Client: The target is an HTH domain-containing protein from Eubacteriales, possibly just one domain of it, and the binder is a nanobody.

Target sequence: MTICRWFWMWQTADELLAGVEHTETKAEQAEKLILDLLADGKQMLSADIDKAAAQRGISARTVRTAKQSLGNKLISERSGTQWLLSLKTE

Starting design: QVQLQESGGGLVQAGGSLRLSCAASGNTDGILLDGWYRQAPGKEREFVAAIQSNGKIDYADSVKGRFTISRDNAKNTVYLQMNSLKPEDTAVYYCASDFNEYWGQGTQVTVSS

The two are predicted to dock like this:
């Protein structure tokens, strides 16, 4: 069936594109950015991380997801009405 | 976008209680409801209570033992139970989310002597 064969080829092309995108999605880019910004014991305002991400075309929603994905690795400390983020030392 | 809406404010006598609610709406996937702040006339906004991402709860010294913060993740809502209210607790109370990226418009709490 010609339609079934073309459908299978379409699915294969989508898998290849997803595989390429899978190596560095926007969420993965955001996680790498946060890890790089906070490397070597650095501490940054959460808002400044958001600004750095926005300059790279990473939306605030994607950054929120990345902060959550980092989970226990991300330490938050309140400073007045601001939040300072850092990475857990291990 | 995320919208935060406070409710439950009002006028109460000293020694009374109020329960504030903050409901999140809009794009709330993965929202982190941080806690509560307040601002009295002529003063800067000050911290009241927060729930950190690891679940640790923090209170301002002036409210410890009187206020209780809680969160209902299923409703995307954070609460502030305020007991033993004092006139100095009079302020506009704000909730915040996502490391204080989003703020509500505030709810007035007035405690009369």
């Amino acid at each position: 069936m010609t339609i079934c064969r073309w459908f299978w080829m379409w699915q294969t092309a989508d898998e290849l594109l997803a595989g390429v995108e899978h190596t560095e999605t926007k969420a993965e880019q955001a996680e790498k950015l946060i890890l790089d910004l906070l490397a070597d014991g650095k501490q940054m305002l959460s808002a400044d991380i958001d600004k750095a991400a926005a300059q790279r075309g990473i939306s605030a929603r994607t950054v929120r997801t990345a902060k959550q994905s980092l989970g226990n690795k991300l330490i938050s400390e309140r400073s007045g009405t601001q939040w300072l983020l850092s990475l857990k030392t291990e | 976008q995320v919208q935060l809406q406070e409710s439950g404010g009002g006028l109460v006598q000293a020694g009374g209680s109020l329960r504030l609610s903050c409901a999140a709406s809009g794009n709330t996937d993965g929202i982190l409801l941080d806690g509560w702040y307040r601002q009295a006339p002529g003063k800067e906004r000050e911290f009241v209570a927060a729930i950190q991402s690891n679940g640790k709860i923090d209170y301002a010294d002036s409210v410890k033992g009187r206020f209780t913060i809680s969160r209902d993740n299923a409703k995307n809502t954070v609460y502030l139970q305020m007991n033993s209210l004092k006139p100095e607790d009079t302020a506009v109370y704000y909730c915040a989310s996502d490391f204080n990226e989003y703020w509500g418009q505030g709810t007035q709490v007035t405690v009369s002597s």

How does it sit?

Consultant: All structures and outcomes here are computed, not measured, and numbering is sequential along each chain. The binder's CDR1 lies along the target helix bearing R61, R64 and Q68. In CDR3, D98 forms a salt bridge with target R64, while F99 nestles among target S46, K67, S76, W83 and L85. Binder Q52 and N100 also meet W83, on a target strand, and binder F47 and D58 engage target R78.

Client: Does binding rise after Y102->F in CDR3?

Consultant: No, it is predicted to stay about flat. Y102 has no steady contact, whereas phenylalanine rests against target R64, and binder S53 gains a backbone hydrogen bond to target S76. Neither brings a clear benefit, so the starting design remains the parent sequence.

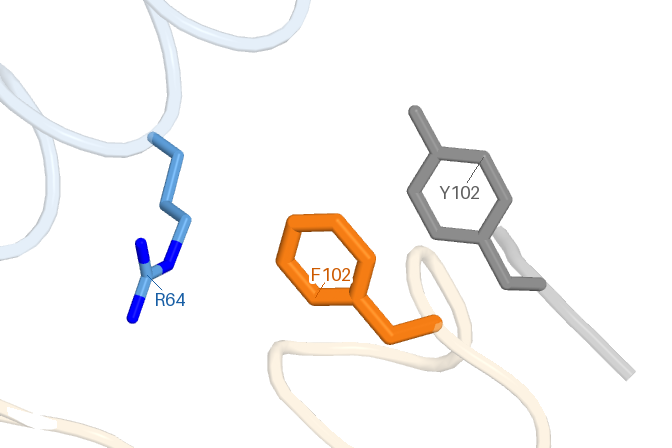
Y102->F beside target R64, with the old side chain gray, the new one orange and target residues blue. Here and below, any dashes link polar atoms that lie close in one sampled model; the text counts only contacts that most of the models share.

Client: How would binding shift with G30->W in CDR1 and N100->W in CDR3?

Consultant: It would likely weaken. The parent's G30 backbone hydrogen-bonds to target Q68, and N100 to target W83 and the T81 backbone. The new design has no reliable placement. Two bulky rings may be hard to accommodate, but neither can be singled out.

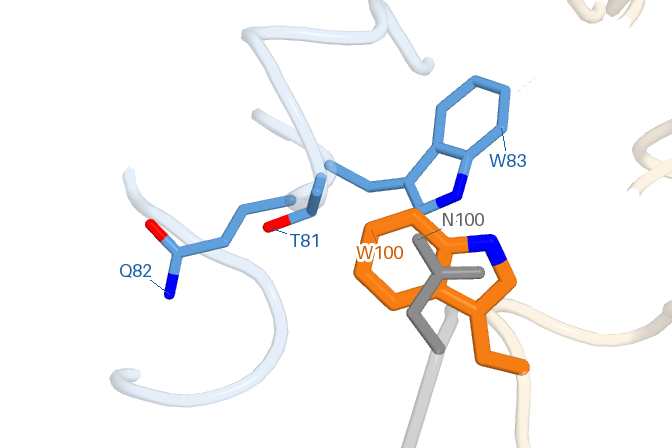
N100->W with target T81, Q82 and W83.

Client: Is binding enhanced by D34->S in CDR1 with F99->Y?

Consultant: Yes, greatly, in the prediction, and this becomes the parent sequence. D34 only grazes target W83, and serine makes no steady contact. Tyrosine keeps phenylalanine's packing on target S46, K67, W83 and L85, though not S76. Binder L32 and L33 now meet target Q68 and W83 respectively, while Q52 and N100 let go of W83. Removing a charge may help CDR1 settle, but the substitutions share the credit.

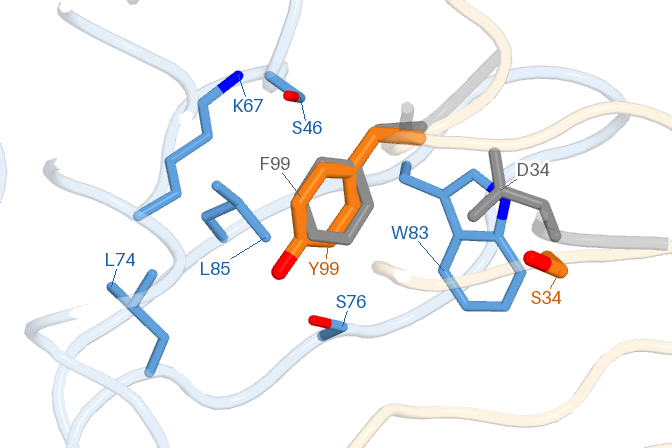
F99->Y and D34->S with target S46, K67, S76, W83 and L85.

Client: Up, down or flat after T28->Y in CDR1 and N54->F in CDR2?

Consultant: Flat, as modelled, so neither is kept. The original residues just brush target R64 and N72; the rings lie against target R64 and G71. These may be peripheral contacts that bury little surface.

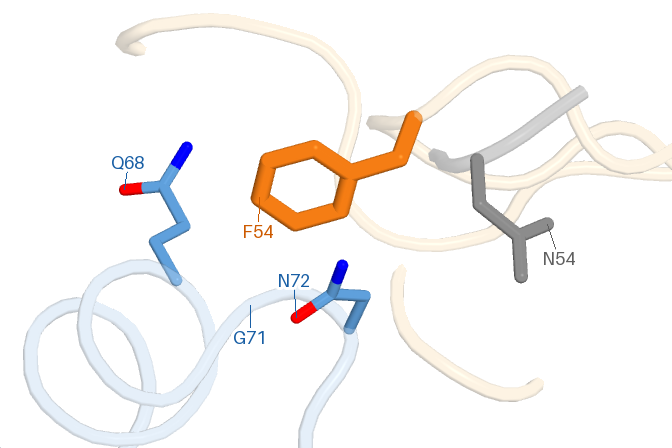
N54->F with target Q68, G71 and N72.

Client: Will the target be bound less tightly after G30->F and L33->E in CDR1?

Consultant: No, more tightly, by prediction, and both enter the parent sequence. Glycine here makes only glancing contact, whereas phenylalanine covers target R64 and Q68 and hydrogen-bonds to R64 through its backbone. Glutamate packs on target W83 as leucine does. Binder Q52 also returns to W83 and hydrogen-bonds to target S76. Covering the helix plausibly helps, though either substitution could be responsible.

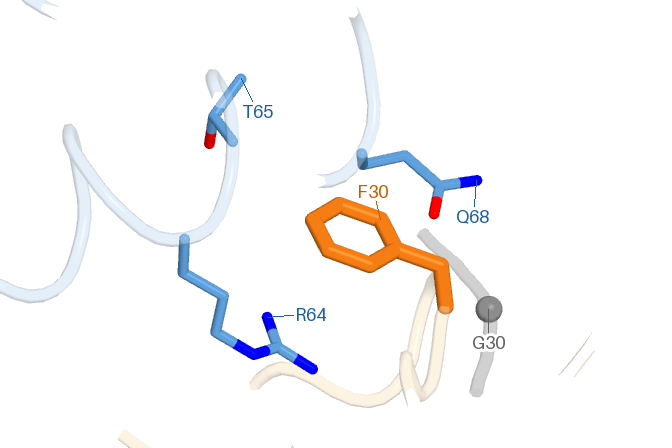
G30->F with target R64, T65 and Q68.

Client: Does binding rise after L32->Y with N100->E?

Consultant: No, it is predicted to fall sharply, and no dependable pose emerges. In the parent, L32 sits on target K67 and Q68, and N100 hydrogen-bonds to the target's T81 backbone. Tyrosine may crowd the helix, or glutamate may suffer from lacking asparagine's hydrogen-bond donor.

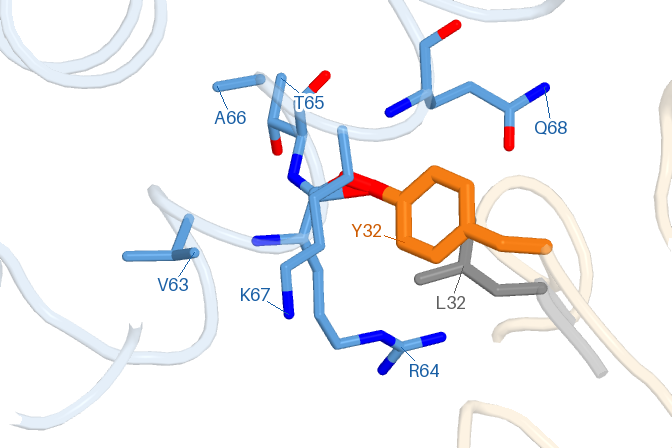
L32->Y with target R64, K67, Q68 and their helix neighbours.

Client: How would binding shift if the binder took on Y99->F?

Consultant: It would probably weaken, so tyrosine stays. Both rings contact target S46, S76, W83 and L85, so the contacts don't explain the difference. This lone reversal does show the predictions favoring the hydroxyl, perhaps because the pocket is partly polar.

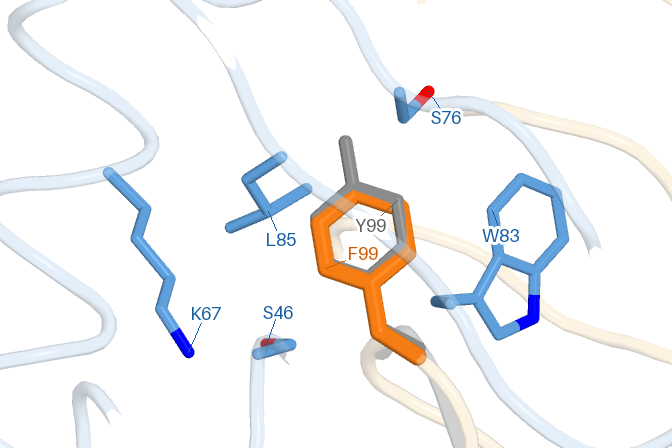
Y99->F with target S46, K67, S76, W83 and L85.

Client: Is binding enhanced by D98->E?

Consultant: No, it is essentially unaltered in the model, and aspartate stays. Both acids pack against target R64 and form the salt bridge. The flexible arginine can presumably accommodate either length.

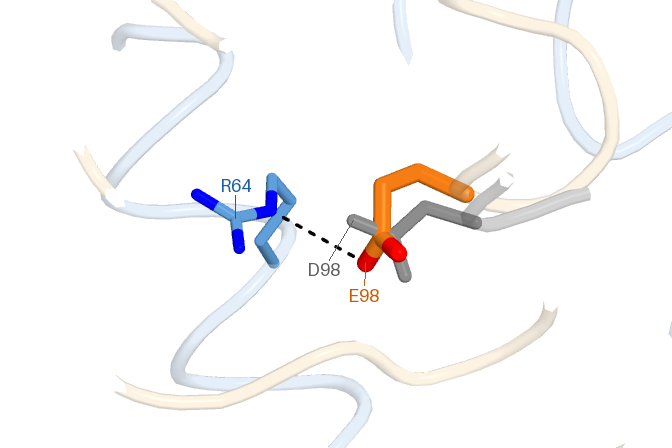
D98->E with target R64.

Client: Up, down or flat after Y99->W?

Consultant: Down, steeply, in the prediction. Tryptophan keeps tyrosine's partners, adds target K67 and L74, and hydrogen-bonds to target S76. However, binder N27 loses its backbone bond to target R64, and N100 leaves target W83. The larger ring may fit only by displacing the surrounding loops, so extra contacts need not mean a better interface.

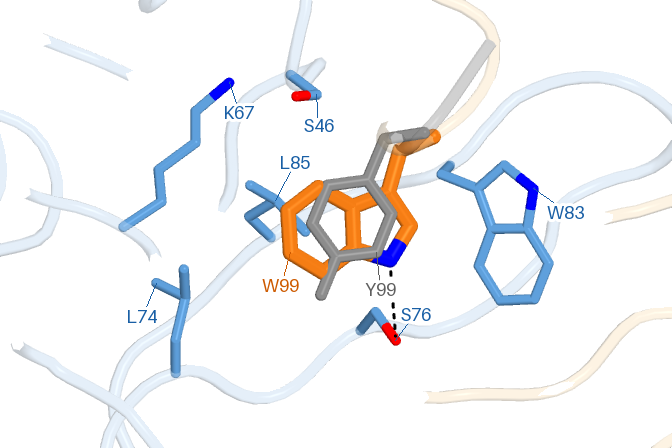
Y99->W with target S46, K67, L74, S76, W83 and L85.

Client: Will the target be bound less tightly after L32->E and E33->G?

Consultant: Yes, far less tightly, as computed. Packing by L32 on target K67 and Q68, and by E33 on target W83, dwindles to faint touches. Binder F30 also loses hold of target R64. Together the substitutions seem to loosen CDR1, and the nearby lysine does not secure the new glutamate.

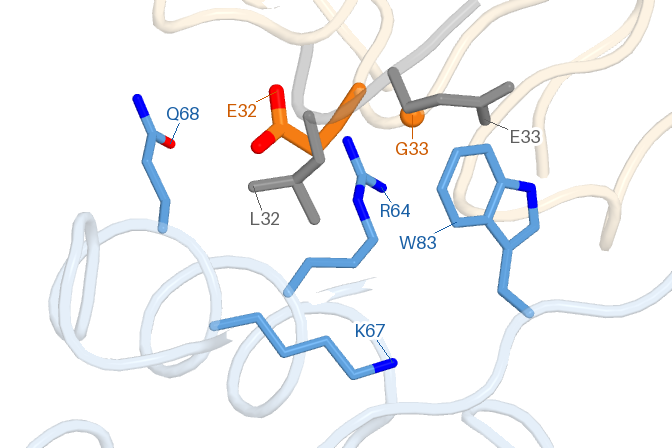
L32->E and E33->G with target R64, K67, Q68 and W83.

Client: Does binding rise after E33->Y?

Consultant: No, it is expected to fall heavily. Tyrosine still packs on target W83, but binder N100 loses that contact, and binder D58 loses its salt bridge to target R78. Leucine and glutamate both appear in successive parents here, so ring bulk is a plausible cause.

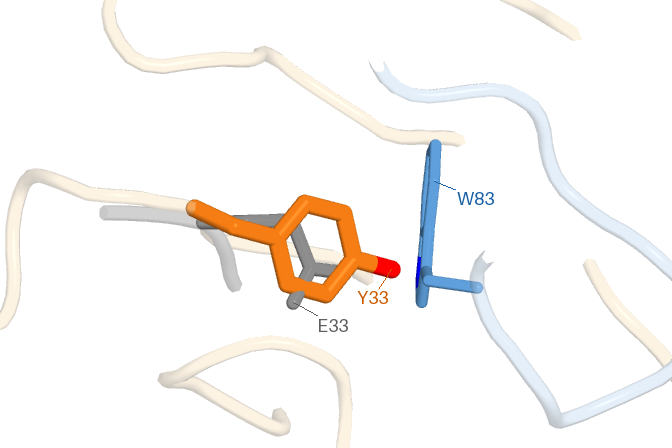
E33->Y with target W83.

Client: How would binding shift with N27->P and F30->V?

Consultant: It would probably not shift much, and the parent stands. Proline trades N27's backbone bond to target R64 for packing on target R61. Valine keeps packing on R64 but loses the backbone bond and target Q68. Binder D29 gains a salt bridge to R64 and Y99 a hydrogen bond to target S76, possibly offsetting these losses and others at binder L32 and Q52.

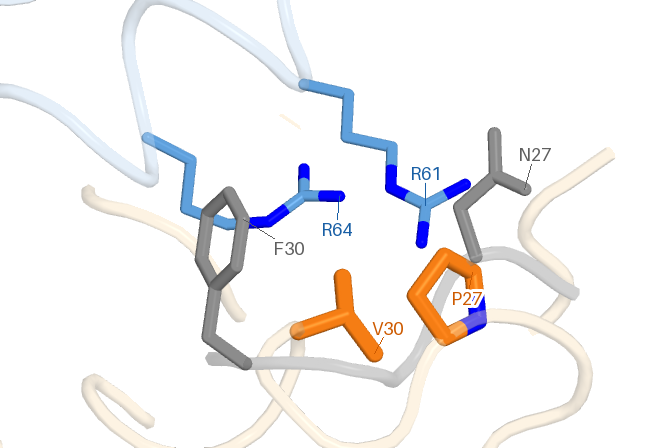
F30->V and N27->P with target R61 and R64, the old binder laid onto the new pose.

Client: Is binding enhanced by L32->W with Q52->T in CDR2?

Consultant: No, it is greatly diminished in the prediction. Tryptophan adds target R64 to leucine's contacts, while binder F30 stops packing there, suggesting the rings compete. The shorter threonine keeps target W83 but loses the hydrogen bond to target S76, which binder E33 picks up. Either substitution could carry the cost.

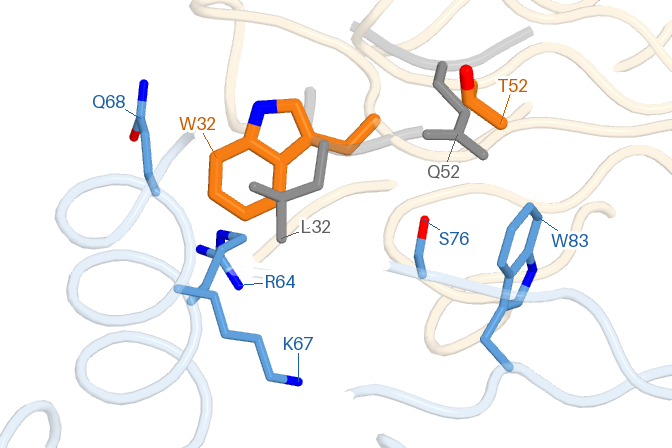
L32->W and Q52->T with target R64, K67, Q68, S76 and W83.

Client: Up, down or flat after F30->V with L32->E?

Consultant: Far down, as modelled. Valine retains only target Q68, and glutamate leaves target K67 and Q68 for R64. Since V30 is tolerated alongside P27, suspicion leans toward the loss of leucine, without proving it.

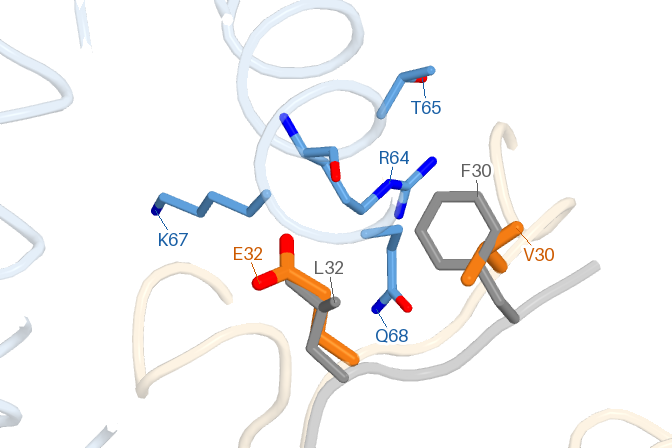
F30->V and L32->E with target R64, T65, K67 and Q68.

Client: Will the target be bound less tightly after L32->Q alone?

Consultant: Yes, much less tightly, by prediction. Glutamine keeps target K67, packs on R64 and hydrogen-bonds to its backbone, but gives up Q68. Binder Q52 also leaves target W83. This isolates position 32 and suggests that a compact, nonpolar side chain best suits the hydrocarbon stems of K67 and Q68.

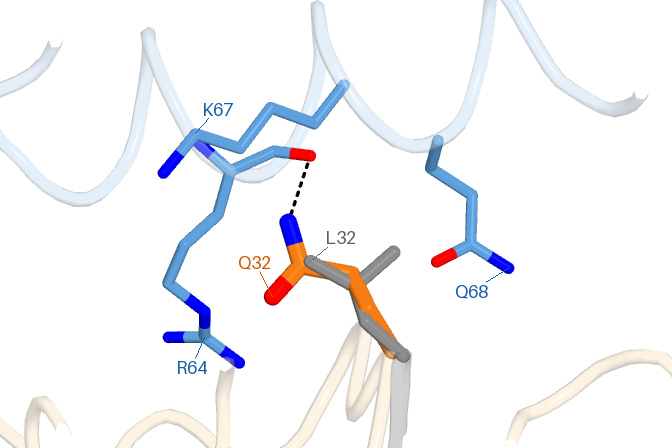
L32->Q with target R64, K67 and Q68.

Client: Does binding rise after D98->W and Y99->T?

Consultant: No, the predicted fall is large, and the binder's placement becomes uncertain. The design removes both the acid that pairs with target R64 and the ring beside target W83 and L85. Both losses could matter, but their effects cannot be separated.

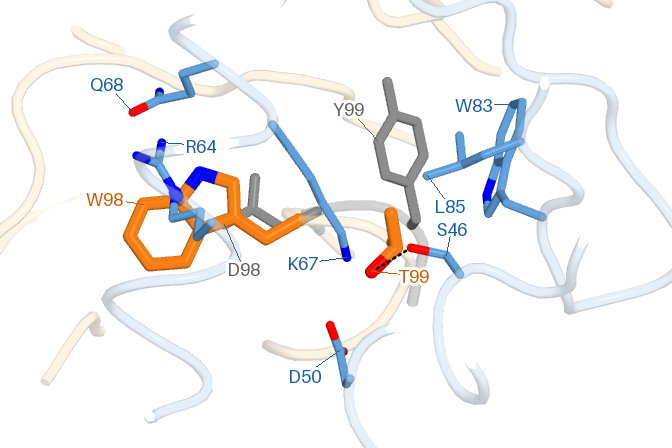
Y99->T and D98->W with target S46, R64, W83, L85 and nearby residues.

Client: How would binding shift with Y99->M and E101->I?

Consultant: It would likely weaken a great deal. Methionine keeps target S46, W83 and L85 but misses S76. Isoleucine removes a negative charge near target D50 and scarcely touches it. Any relief from that repulsion seems outweighed, perhaps by losing the flat aromatic ring.

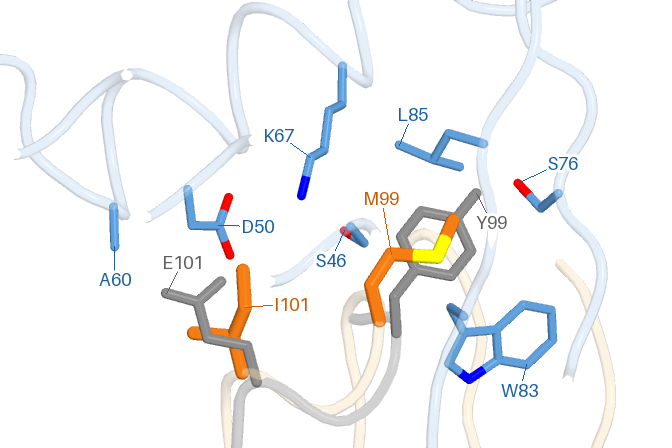
Y99->M and E101->I with target S46, D50, S76, W83 and L85.

Client: Is binding enhanced by Y102->F in the current parent?

Consultant: Yes, it is predicted to be enhanced, and this becomes the parent sequence. Tyrosine only skims target R64, while phenylalanine packs against it. The same contact brings no clear gain in the starting design, so its value appears to depend on the other substitutions, perhaps F30, which also leans on R64.

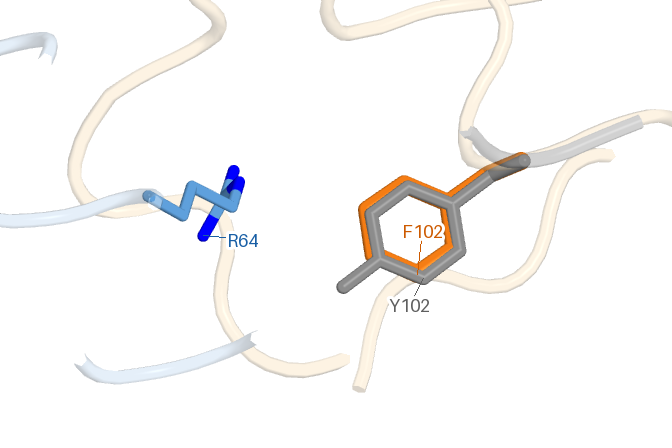
Y102->F with target R64.

Client: Up, down or flat after A50->M in CDR2 with Y99->M?

Consultant: Sharply down, in the prediction, with no trustworthy pose. In the parent, binder A50 and Y99 both pack on target W83. Methionine may crowd the first site or fill the second poorly, and this pairing cannot tell which.

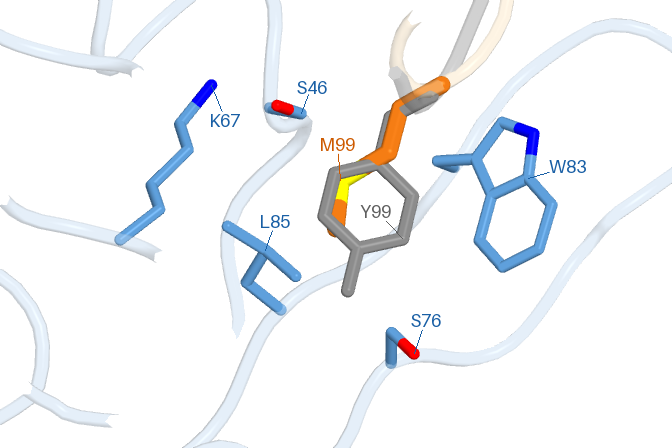
Y99->M with target S46, K67, S76, W83 and L85.

Client: Which design comes out best overall?

Consultant: The one carrying G30->F, L33->E, D34->S, F99->Y and Y102->F. Its modelled interface is confident, and it is predicted to bind far better than the starting design.

Final design: QVQLQESGGGLVQAGGSLRLSCAASGNTDFILESGWYRQAPGKEREFVAAIQSNGKIDYADSVKGRFTISRDNAKNTVYLQMNSLKPEDTAVYYCASDYNEFWGQGTQVTVSS

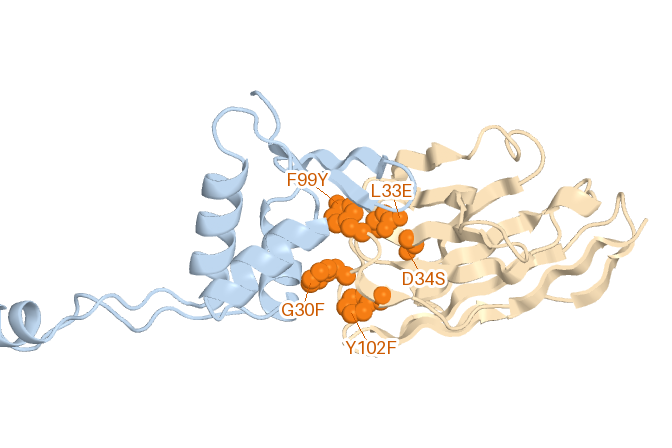
The final complex, with the target pale blue, the binder pale orange and side chains that differ from the start as orange spheres.

Client: What does this target want from a binder?

Consultant: The predictions favor gripping two neighbouring surfaces. On the target helix, R64 takes an acid of either length at binder position 98 and phenylalanine at 102. Phenylalanine at 30 suits it too, although valine is tolerated alongside P27. Target K67 and Q68 favor leucine at 32.

Around target W83 and L85, the predictions favor tyrosine at binder position 99, ahead of phenylalanine and well ahead of tryptophan. The best design surrounds W83 with binder E33, A50, Q52 and N100, carries serine at 34, and pairs binder D58 with target R78, though these are not individually shown to be essential.

The predictions argue against glutamine at 32 and tyrosine at 33. Designs with acidic or aromatic residues at 32, or no ring at 99, also fare poorly, always alongside another substitution. Above all, avoid bulk that wins local contacts while loosening the rest of the interface.